Nanobody variants against a DUF3055 domain-containing protein

A glutamine on a loop of the target, a DUF3055 domain-containing protein from Paenibacillaceae, marks the place where this nanobody's CDR2 meets it. CDR3 lies along a neighboring stretch of strand and loop that mixes arginines with small and branched hydrophobic residues. Every structure and every effect on binding here comes from a computer prediction, and none is measured.

Target sequence: MFEHLYDEAEQANVNFIGCISERARYDFSIIYSKHFFGKPLVVCMQTGRSGVVGVEDLDNVDYIQNMFHITDSKIGEDLAALLKLRISGVGMTDQY

Starting nanobody: DVQLVESGGGLVQPGGSLRLSCAASGFTSSIKVMGWFRQAPGKEREFIGAINLGTSYPYYAVSEKGRFTISRDNSKNTLYLQMNSLRPEDTAVYYCAARNPDDGYIDPEDYDYWGQGTLVTVSS

Co-folded model of the target and the binder:
């Protein structure tokens, strides 16, 4: 039997990005919530895996591949770069 | 030793609808993705869409314009392809395929198990 430790709701920005190549199709949900303390939750729809991902995590392609169960290193590199641009783009609108 | 059997192909008029089925049997716990491909005469095998069996998330080729819907029967390891607004260019052999890794690959060469195919002919 479980009891609640908390039961909260919030309105959150969710970004969706779908990408496809000749080799693979990937869709990601990128969820920005105060519950994740400044790092989005990223959900890979094809693998059903998710993780809280900061921009610095995206420099480690092996980490991203393990997190999302991506076995090809070239695909891992391309996806990490694409996610990095998408996640970094939220902060880039403040550059001026 | 996964076996895939397609059914539901046939002759249909332009604008019509058809529902294909793919029954999976054997050691089906070893597969995580099922998908649909098609091959028109003189063309290469083309990815239509697939579904992750763990999450029930369907995904489609970019060229698919919302006319095709992939679904599954959770109780029977059966995959469906609902095809609406059919056109003569949809005439092809339709293949069910399956694979173990759930890594988003859509190339026919990455799929380990294949059905024998079911012919769909769209003609007056």
């Amino acid at each position: 039997m479980f009891e609640h430790l908390y039961d909260e709701a919030e309105q959150a920005n969710v970004n969706f990005i779908g990408c496809i190549s000749e080799r693979a199709r990937y869709d990601f949900s990128i969820i920005y919530s105060k519950h994740f303390f400044g790092k989005p939750l990223v959900v890979c729809m094809q693998t059903g895996r998710s993780g809280v991902v900061g921009v610095e995590d995206l420099d480690n392609v092996d980490y991203i591949q393990n997190m999302f169960h991506i076995t090809d290193s070239k695909i891992g590199e391309d996806l990490a770069a694409l996610l990095k641009l998408r996640i970094s783009g939220v902060g880039m609108t403040d550059q001026y | 030793d996964v076996q895939l059997v397609e059914s539901g192909g046939g002759l249909v008029q332009p604008g019509g609808s058809l529902r294909l089925s793919c029954a999976a049997s054997g050691f089906t716990s070893s597969i995580k993705v099922m998908g649909w491909f098609r091959q028109a005469p003189g063309k290469e095998r083309e990815f239509i869409g697939a579904i992750n069996l763990g999450t029930s998330y369907p995904y489609y080729a970019v060229s698919e314009k919302g006319r095709f819907t992939i679904s599954r029967d959770n109780s029977k390891n059966t995959l469906y392809l609902q095809m609406n607004s059919l056109r003569p260019e949809d005439t092809a052999v339709y293949y069910c395929a399956a694979r173990n890794p759930d890594d988003g690959y859509i190339d026919p060469e990455d799929y380990d198990y294949w059905g024998q195919g079911t012919l769909v002919t769209v003609s007056s």

Numbering is sequential along each chain and follows no antibody scheme. All mutations are in the binder, and each design is compared with the parent sequence, meaning the best one up to that point.

Design 1 is p.Asp103Ser, in CDR3, where the backbone of the aspartate hydrogen-bonds to target Tyr26. It ranks about level with the parent sequence and is not kept. The serine only grazes target Tyr26, Gln46 and Thr47, but the backbone of binder Gly104 now bonds to Tyr26, and binder Asp102 bonds to target His69. These gains may offset the loss.

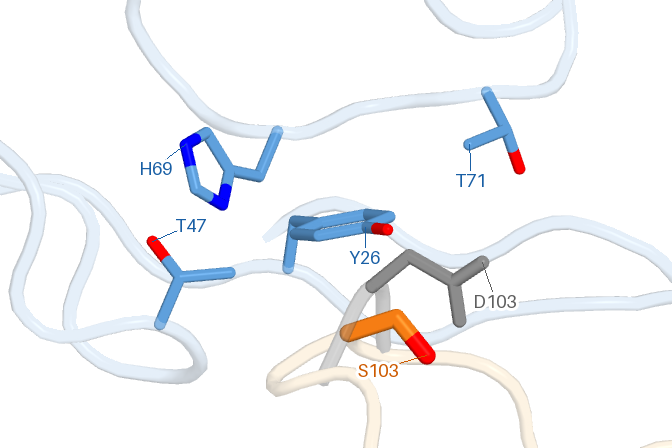
Close-up of p.Asp103Ser, with the old side chain in gray, the new one in orange, and target Tyr26, Thr47, His69 and Thr71 in blue. Each close-up shows one of several predicted models, with close polar atoms joined by dashes; the discussion ignores those that don't recur across predictions.

Design 2 carries p.Ile106Asp. This CDR3 isoleucine rests against target Ile20, Glu22, Arg23 and Ala24, and its backbone pairs with that of Arg23. Predicted affinity is far lower, and the binder cannot be placed reliably. A carboxylate is probably costly to bury where the isoleucine packs, especially beside the acidic Glu22.

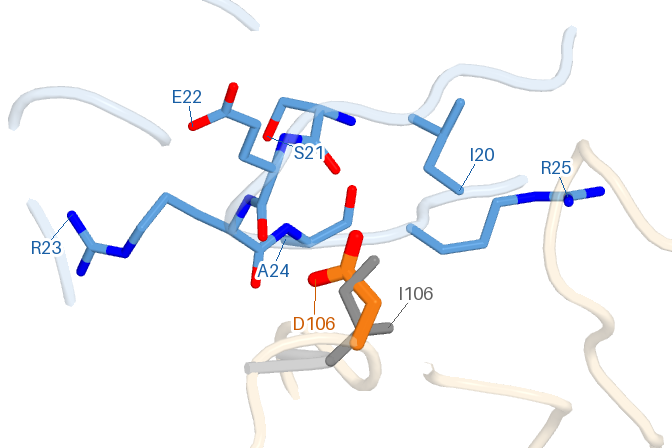
The p.Ile106Asp variant laid onto the parent pose, beside target Ile20 through Arg25.

Design 3, p.Ile106Asn, puts a neutral amide in place of the same isoleucine. It is a much poorer predicted binder, again with an uncertain pose. Charge alone therefore seems not to explain the aspartate result, and the loss of nonpolar surface is the likelier common cause.

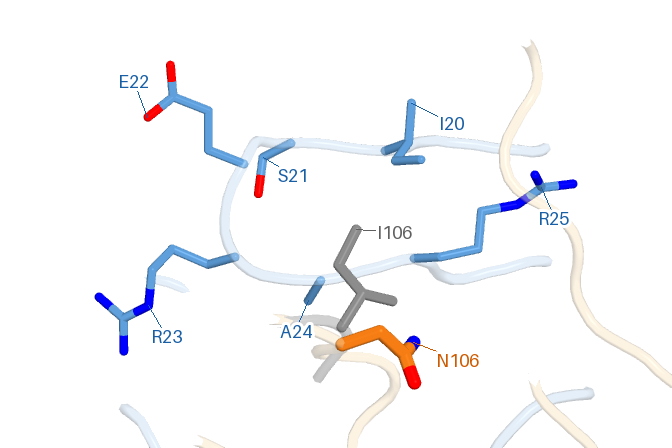
The p.Ile106Asn variant superimposed on the parent pose, with target Ile20 through Arg25.

Design 4 moves to CDR2 with p.Asn52Arg, replacing an asparagine that hydrogen-bonds to the backbone of target Gln46. The mutation is computed to be unfavorable. No dependable pose emerges, but arginine may be too long for a place where a short amide reaches the target's main chain.

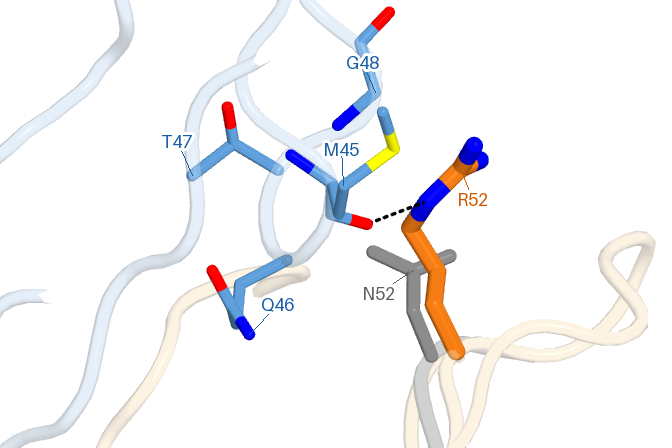
The p.Asn52Arg site, with target Met45, Gln46, Thr47 and Gly48.

Design 5, p.Asn52Asp, exchanges that Gln46-bonded amide for an acid of nearly the same shape. It ranks far worse, and its placement is unresolved. Asparagine's side chain can donate a hydrogen bond while aspartate's cannot, so the two substitutions together suggest a need for a compact, neutral donor.

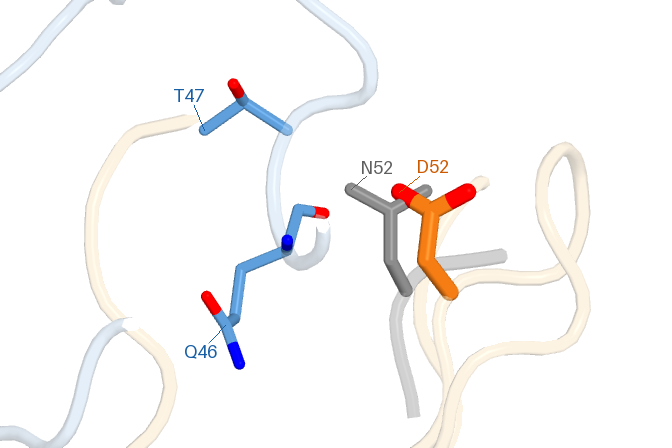
The p.Asn52Asp site, with target Gln46 and Thr47.

Design 6 is p.Ile106Gln, at the isoleucine that covers target Ile20 and Glu22 through Ala24. Predicted affinity is lower, and the pose is in doubt. The penalty is smaller than with aspartate or asparagine, perhaps because glutamine's extra methylene restores some nonpolar surface. The starting nanobody remains the parent sequence.

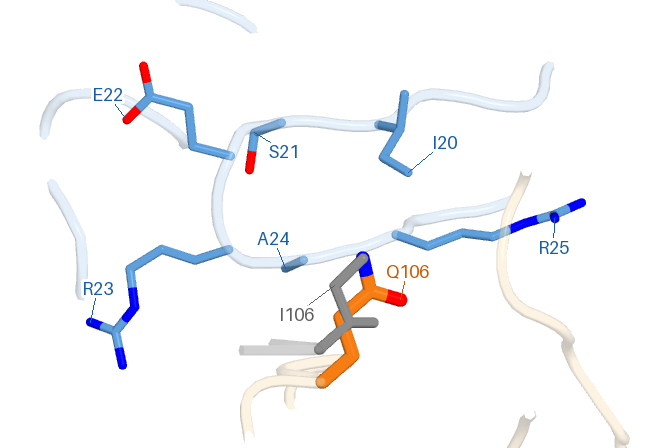
A view of p.Ile106Gln alongside target Ile20 through Arg25.

Design 7 introduces p.Gly104Asn in CDR3, where the glycine makes a main-chain hydrogen bond with the backbone of target Arg25. It is a far better predicted binder and becomes the parent sequence. Asn104 keeps that pairing, adds a side-chain bond to the Arg25 backbone, lies against target Tyr26 and Gln46, and hydrogen-bonds to Gln46. In CDR2, Asn52 and Thr55 now pack against Gln46, and Thr55 bonds to its backbone, while binder Asp103 loses its bond to Tyr26. The amide appears to fill a space that glycine leaves empty, linking the target's strand to its glutamine loop.

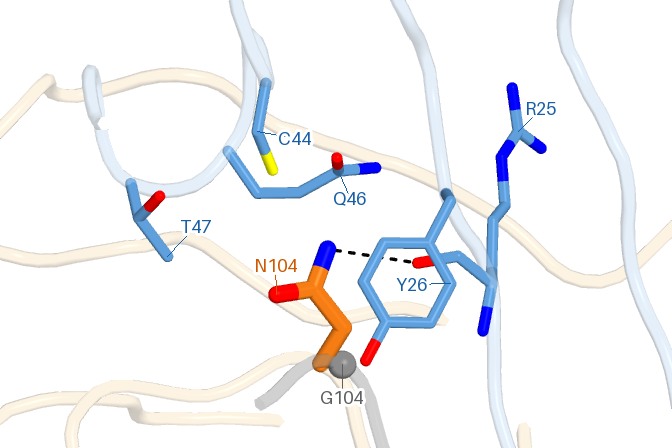
Close-up of p.Gly104Asn among target Arg25, Tyr26, Cys44, Gln46 and Thr47.

Design 8 is p.Thr55Asn. In the parent sequence, this CDR2 threonine bonds to the backbone of target Gln46 and sits against Gln46 and Thr47. The mutation is computed to be strongly unfavorable. Asparagine bonds to the backbones of target Met45 and Gln46, but the packing is gone, which suggests that threonine's close fit matters more than added hydrogen bonding.

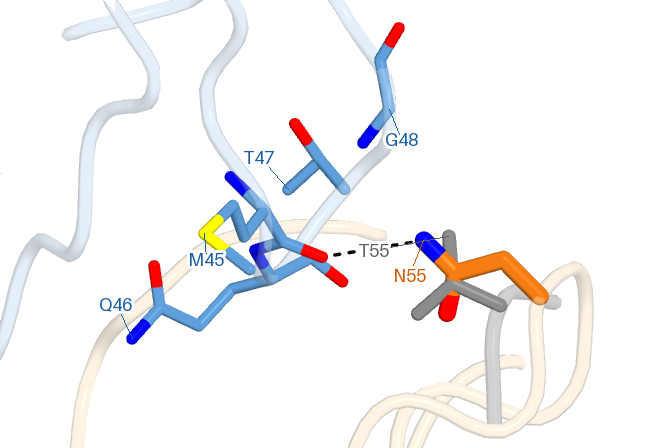
A view of p.Thr55Asn beside target Met45, Gln46, Thr47 and Gly48.

Design 9 applies p.Asp103Ser to the parent sequence containing Asn104, in which the aspartate only brushes target Thr47. This time it ranks far worse. The serine makes just a glancing contact with target His69, so the contacts do not explain the drop. Possibly the loop adjusts less easily without glycine next door. Either way, a mutation that is neutral in one background need not be neutral in another.

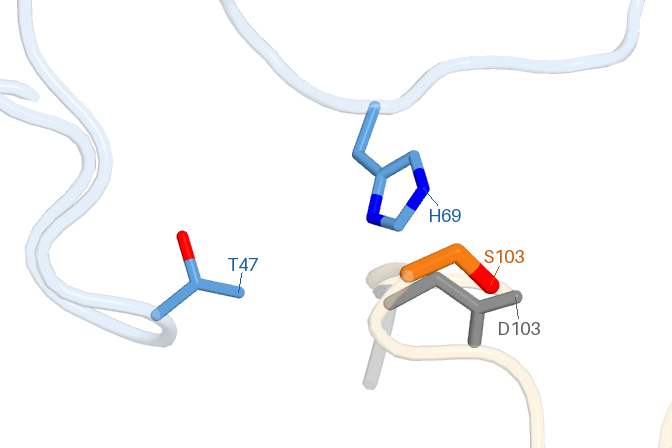
The p.Asp103Ser site, with target Thr47 and His69.

Design 10 carries p.Tyr59Glu, at a CDR2 tyrosine that leans on target Arg25 and Gln46. Predicted affinity is much lower, with no trustworthy pose. Although glutamate could in principle pair with the arginine, the broad aromatic ring seems to provide packing that a charge cannot replace.

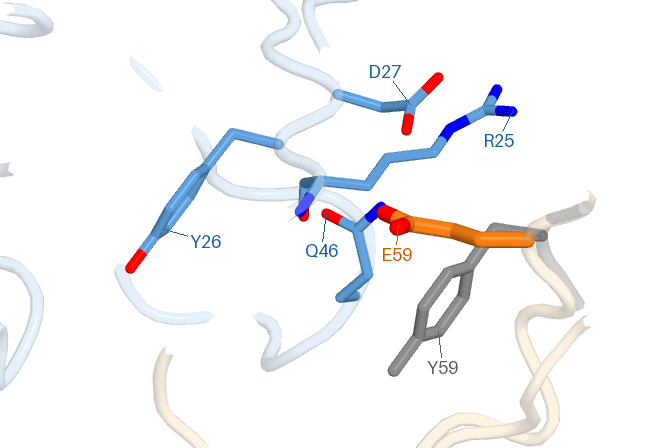
The p.Tyr59Glu variant laid onto the parent pose, with target Arg25, Tyr26, Asp27 and Gln46.

Design 11 is p.Arg99Lys, at a CDR3 position with no persistent contact to the target. It ranks better and is carried forward. The lysine has no stable contact either, but binder Asp107 gains a salt bridge with target Arg23. The effect is presumably indirect, perhaps through the way CDR3 is held.

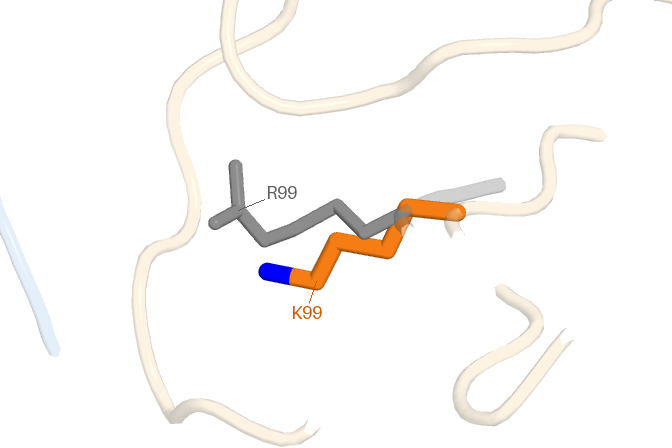
Close-up of p.Arg99Lys, with no target residue near enough to be drawn.

Design 12, p.Tyr57Phe, removes the hydroxyl from a CDR2 tyrosine that hydrogen-bonds to target Asp27 and lies against Asp27, Met45 and Gln46. Predicted affinity is essentially unchanged, and the parent sequence keeps tyrosine. Phenylalanine preserves the packing without the bond, while binder Thr55 gains a bond to the backbone of Met45. The ring appears to matter more than its hydroxyl.

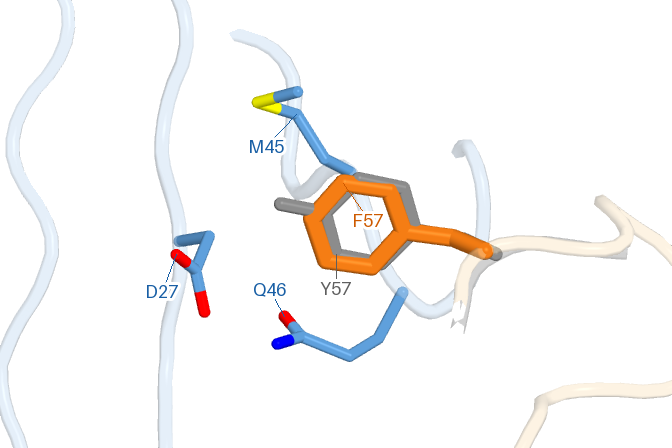
A view of p.Tyr57Phe with target Asp27, Met45 and Gln46.

Design 13 makes the mutation p.Tyr105Ile. This CDR3 tyrosine nestles against target Arg23, Ala24 and Ile75, and hydrogen-bonds to the Thr71 side chain and the backbones of Thr71 and Asp72. The design is a far poorer predicted binder, and its position on the target is uncertain. A short, branched side chain with no polar group probably matches neither the ring's reach nor its bonding.

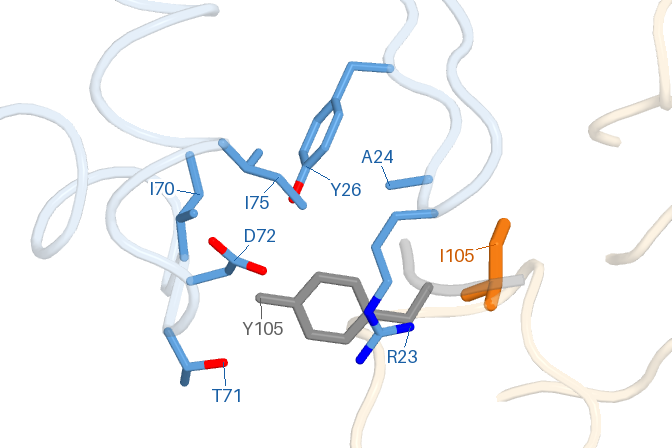
The p.Tyr105Ile variant superimposed on the parent pose, near target Arg23, Ala24, Thr71, Asp72 and Ile75.

Design 14 is p.Thr55Tyr, at the threonine that touches target Gln46 and Thr47 and bonds to the Gln46 backbone. It ranks much worse. The ring settles against target Met45, Thr47 and Gly48, giving up the hold on Gln46. Asparagine also loses the packing against Gln46, so this position seems to suit a small residue that can pack and bond there at once.

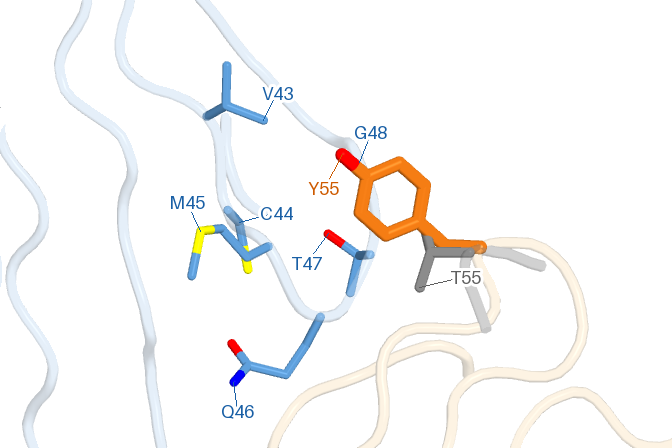
Close-up of p.Thr55Tyr beside target Val43 through Gly48.

Design 15, p.Tyr57Arg, replaces the ring that spans target Asp27, Met45 and Gln46 with a flexible, positively charged chain. It is computed to be highly unfavorable. The binder shifts on the target, and the arginine merely skims Met45, forming no salt bridge with Asp27. Given that phenylalanine is tolerated, the loss of aromatic packing is the likely cause.

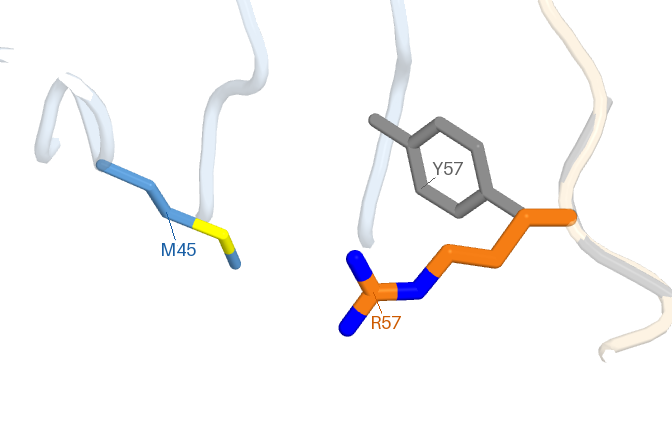
The p.Tyr57Arg site and target Met45, with the parent binder laid onto the new pose.

Design 16 carries p.Tyr105Gln, at the tyrosine that reaches from target Arg23 and Ala24 to Thr71, Asp72 and Ile75. It is a poorer predicted binder. Glutamine makes only faint contact with Arg23, Ala24 and Thr71, and a salt bridge between binder Asp110 and target Arg23 disappears. Its length and polarity may explain why it costs less than isoleucine, though neither substitutes for tyrosine.

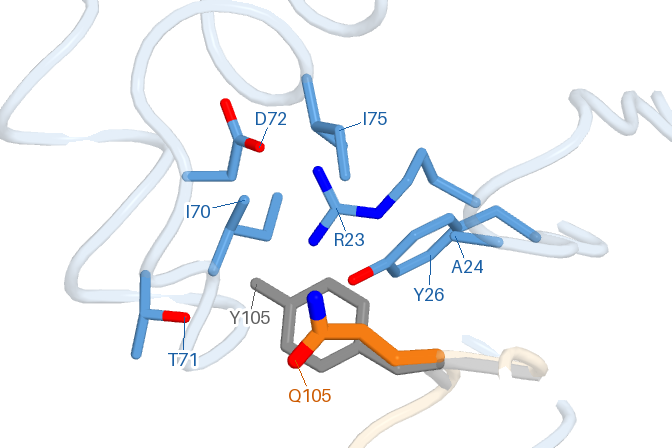
A view of p.Tyr105Gln near target Arg23, Ala24, Thr71, Asp72 and Ile75.

Design 17 is p.Asp107Thr, at the CDR3 aspartate that forms a salt bridge with target Arg23. Predicted affinity is higher, and the mutation is kept. Threonine rests against Arg23, which pairs with binder Asp110 in this design. With that acid available, another at position 107 may be worth less than a neutral packing contact.

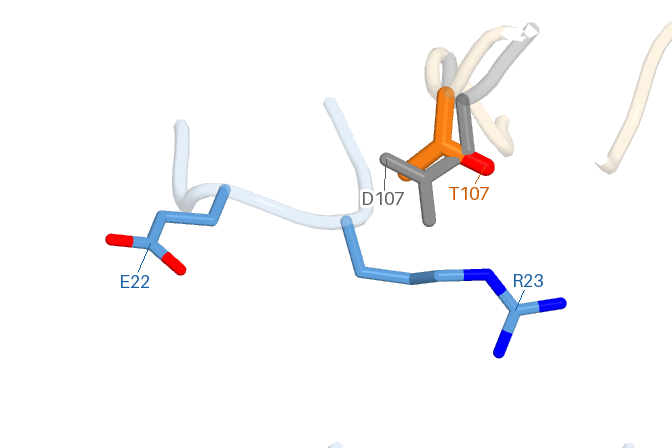
Close-up of p.Asp107Thr with target Glu22 and Arg23.

The best design of the series is p.Arg99Lys/p.Gly104Asn/p.Asp107Thr. It ranks far better than the starting nanobody, and its interface is predicted with confidence.

Final sequence: DVQLVESGGGLVQPGGSLRLSCAASGFTSSIKVMGWFRQAPGKEREFIGAINLGTSYPYYAVSEKGRFTISRDNSKNTLYLQMNSLRPEDTAVYYCAAKNPDDNYITPEDYDYWGQGTLVTVSS

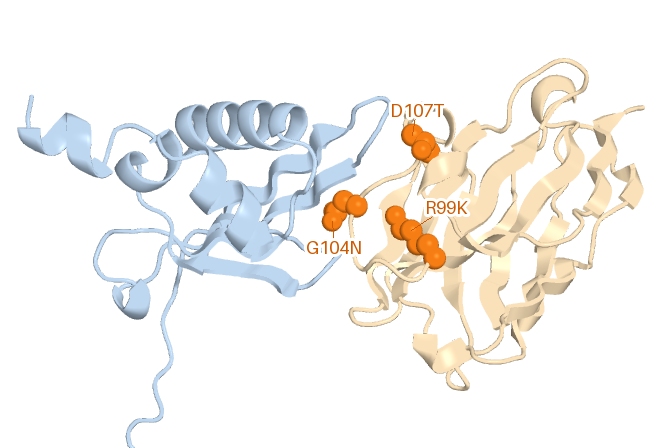
The whole final complex, with the target in pale blue, the binder in pale orange, and the side chains that differ from the start as orange spheres.

The predictions favor a binder that holds both the target's Ile20 to Asp27 segment and its Gln46 loop. In CDR3, that means a hydrophobic residue such as Ile106 over target Ile20 and Ala24, a tyrosine at 105 reaching target Thr71 and Asp72, and an asparagine at 104 bridging target Arg25 and Gln46. Main-chain bonds from binder positions 104 and 106, and from framework Tyr60, support this arrangement. Around target Arg23, the preferred pair is a neutral Thr107 with an acidic Asp110, and lysine is preferred to arginine at binder position 99 despite having no lasting contact. Binder Asp102 also pairs with target Arg49 in the final model, though no design tests its contribution.

In CDR2, the predictions favor small, neutral hydrogen-bonding residues, Asn52 and Thr55, against the backbone of target Gln46. Beside them they favor aromatic rings, tyrosine or phenylalanine at 57 and tyrosine at 59. They disfavor polar residues at binder position 106, a charge at 52, 57 or 59, larger side chains at 55, loss of the ring at 105, and serine at 103 once Asn104 is present. Throughout, they reward a close fit more than a charge placed near an opposite charge on the target.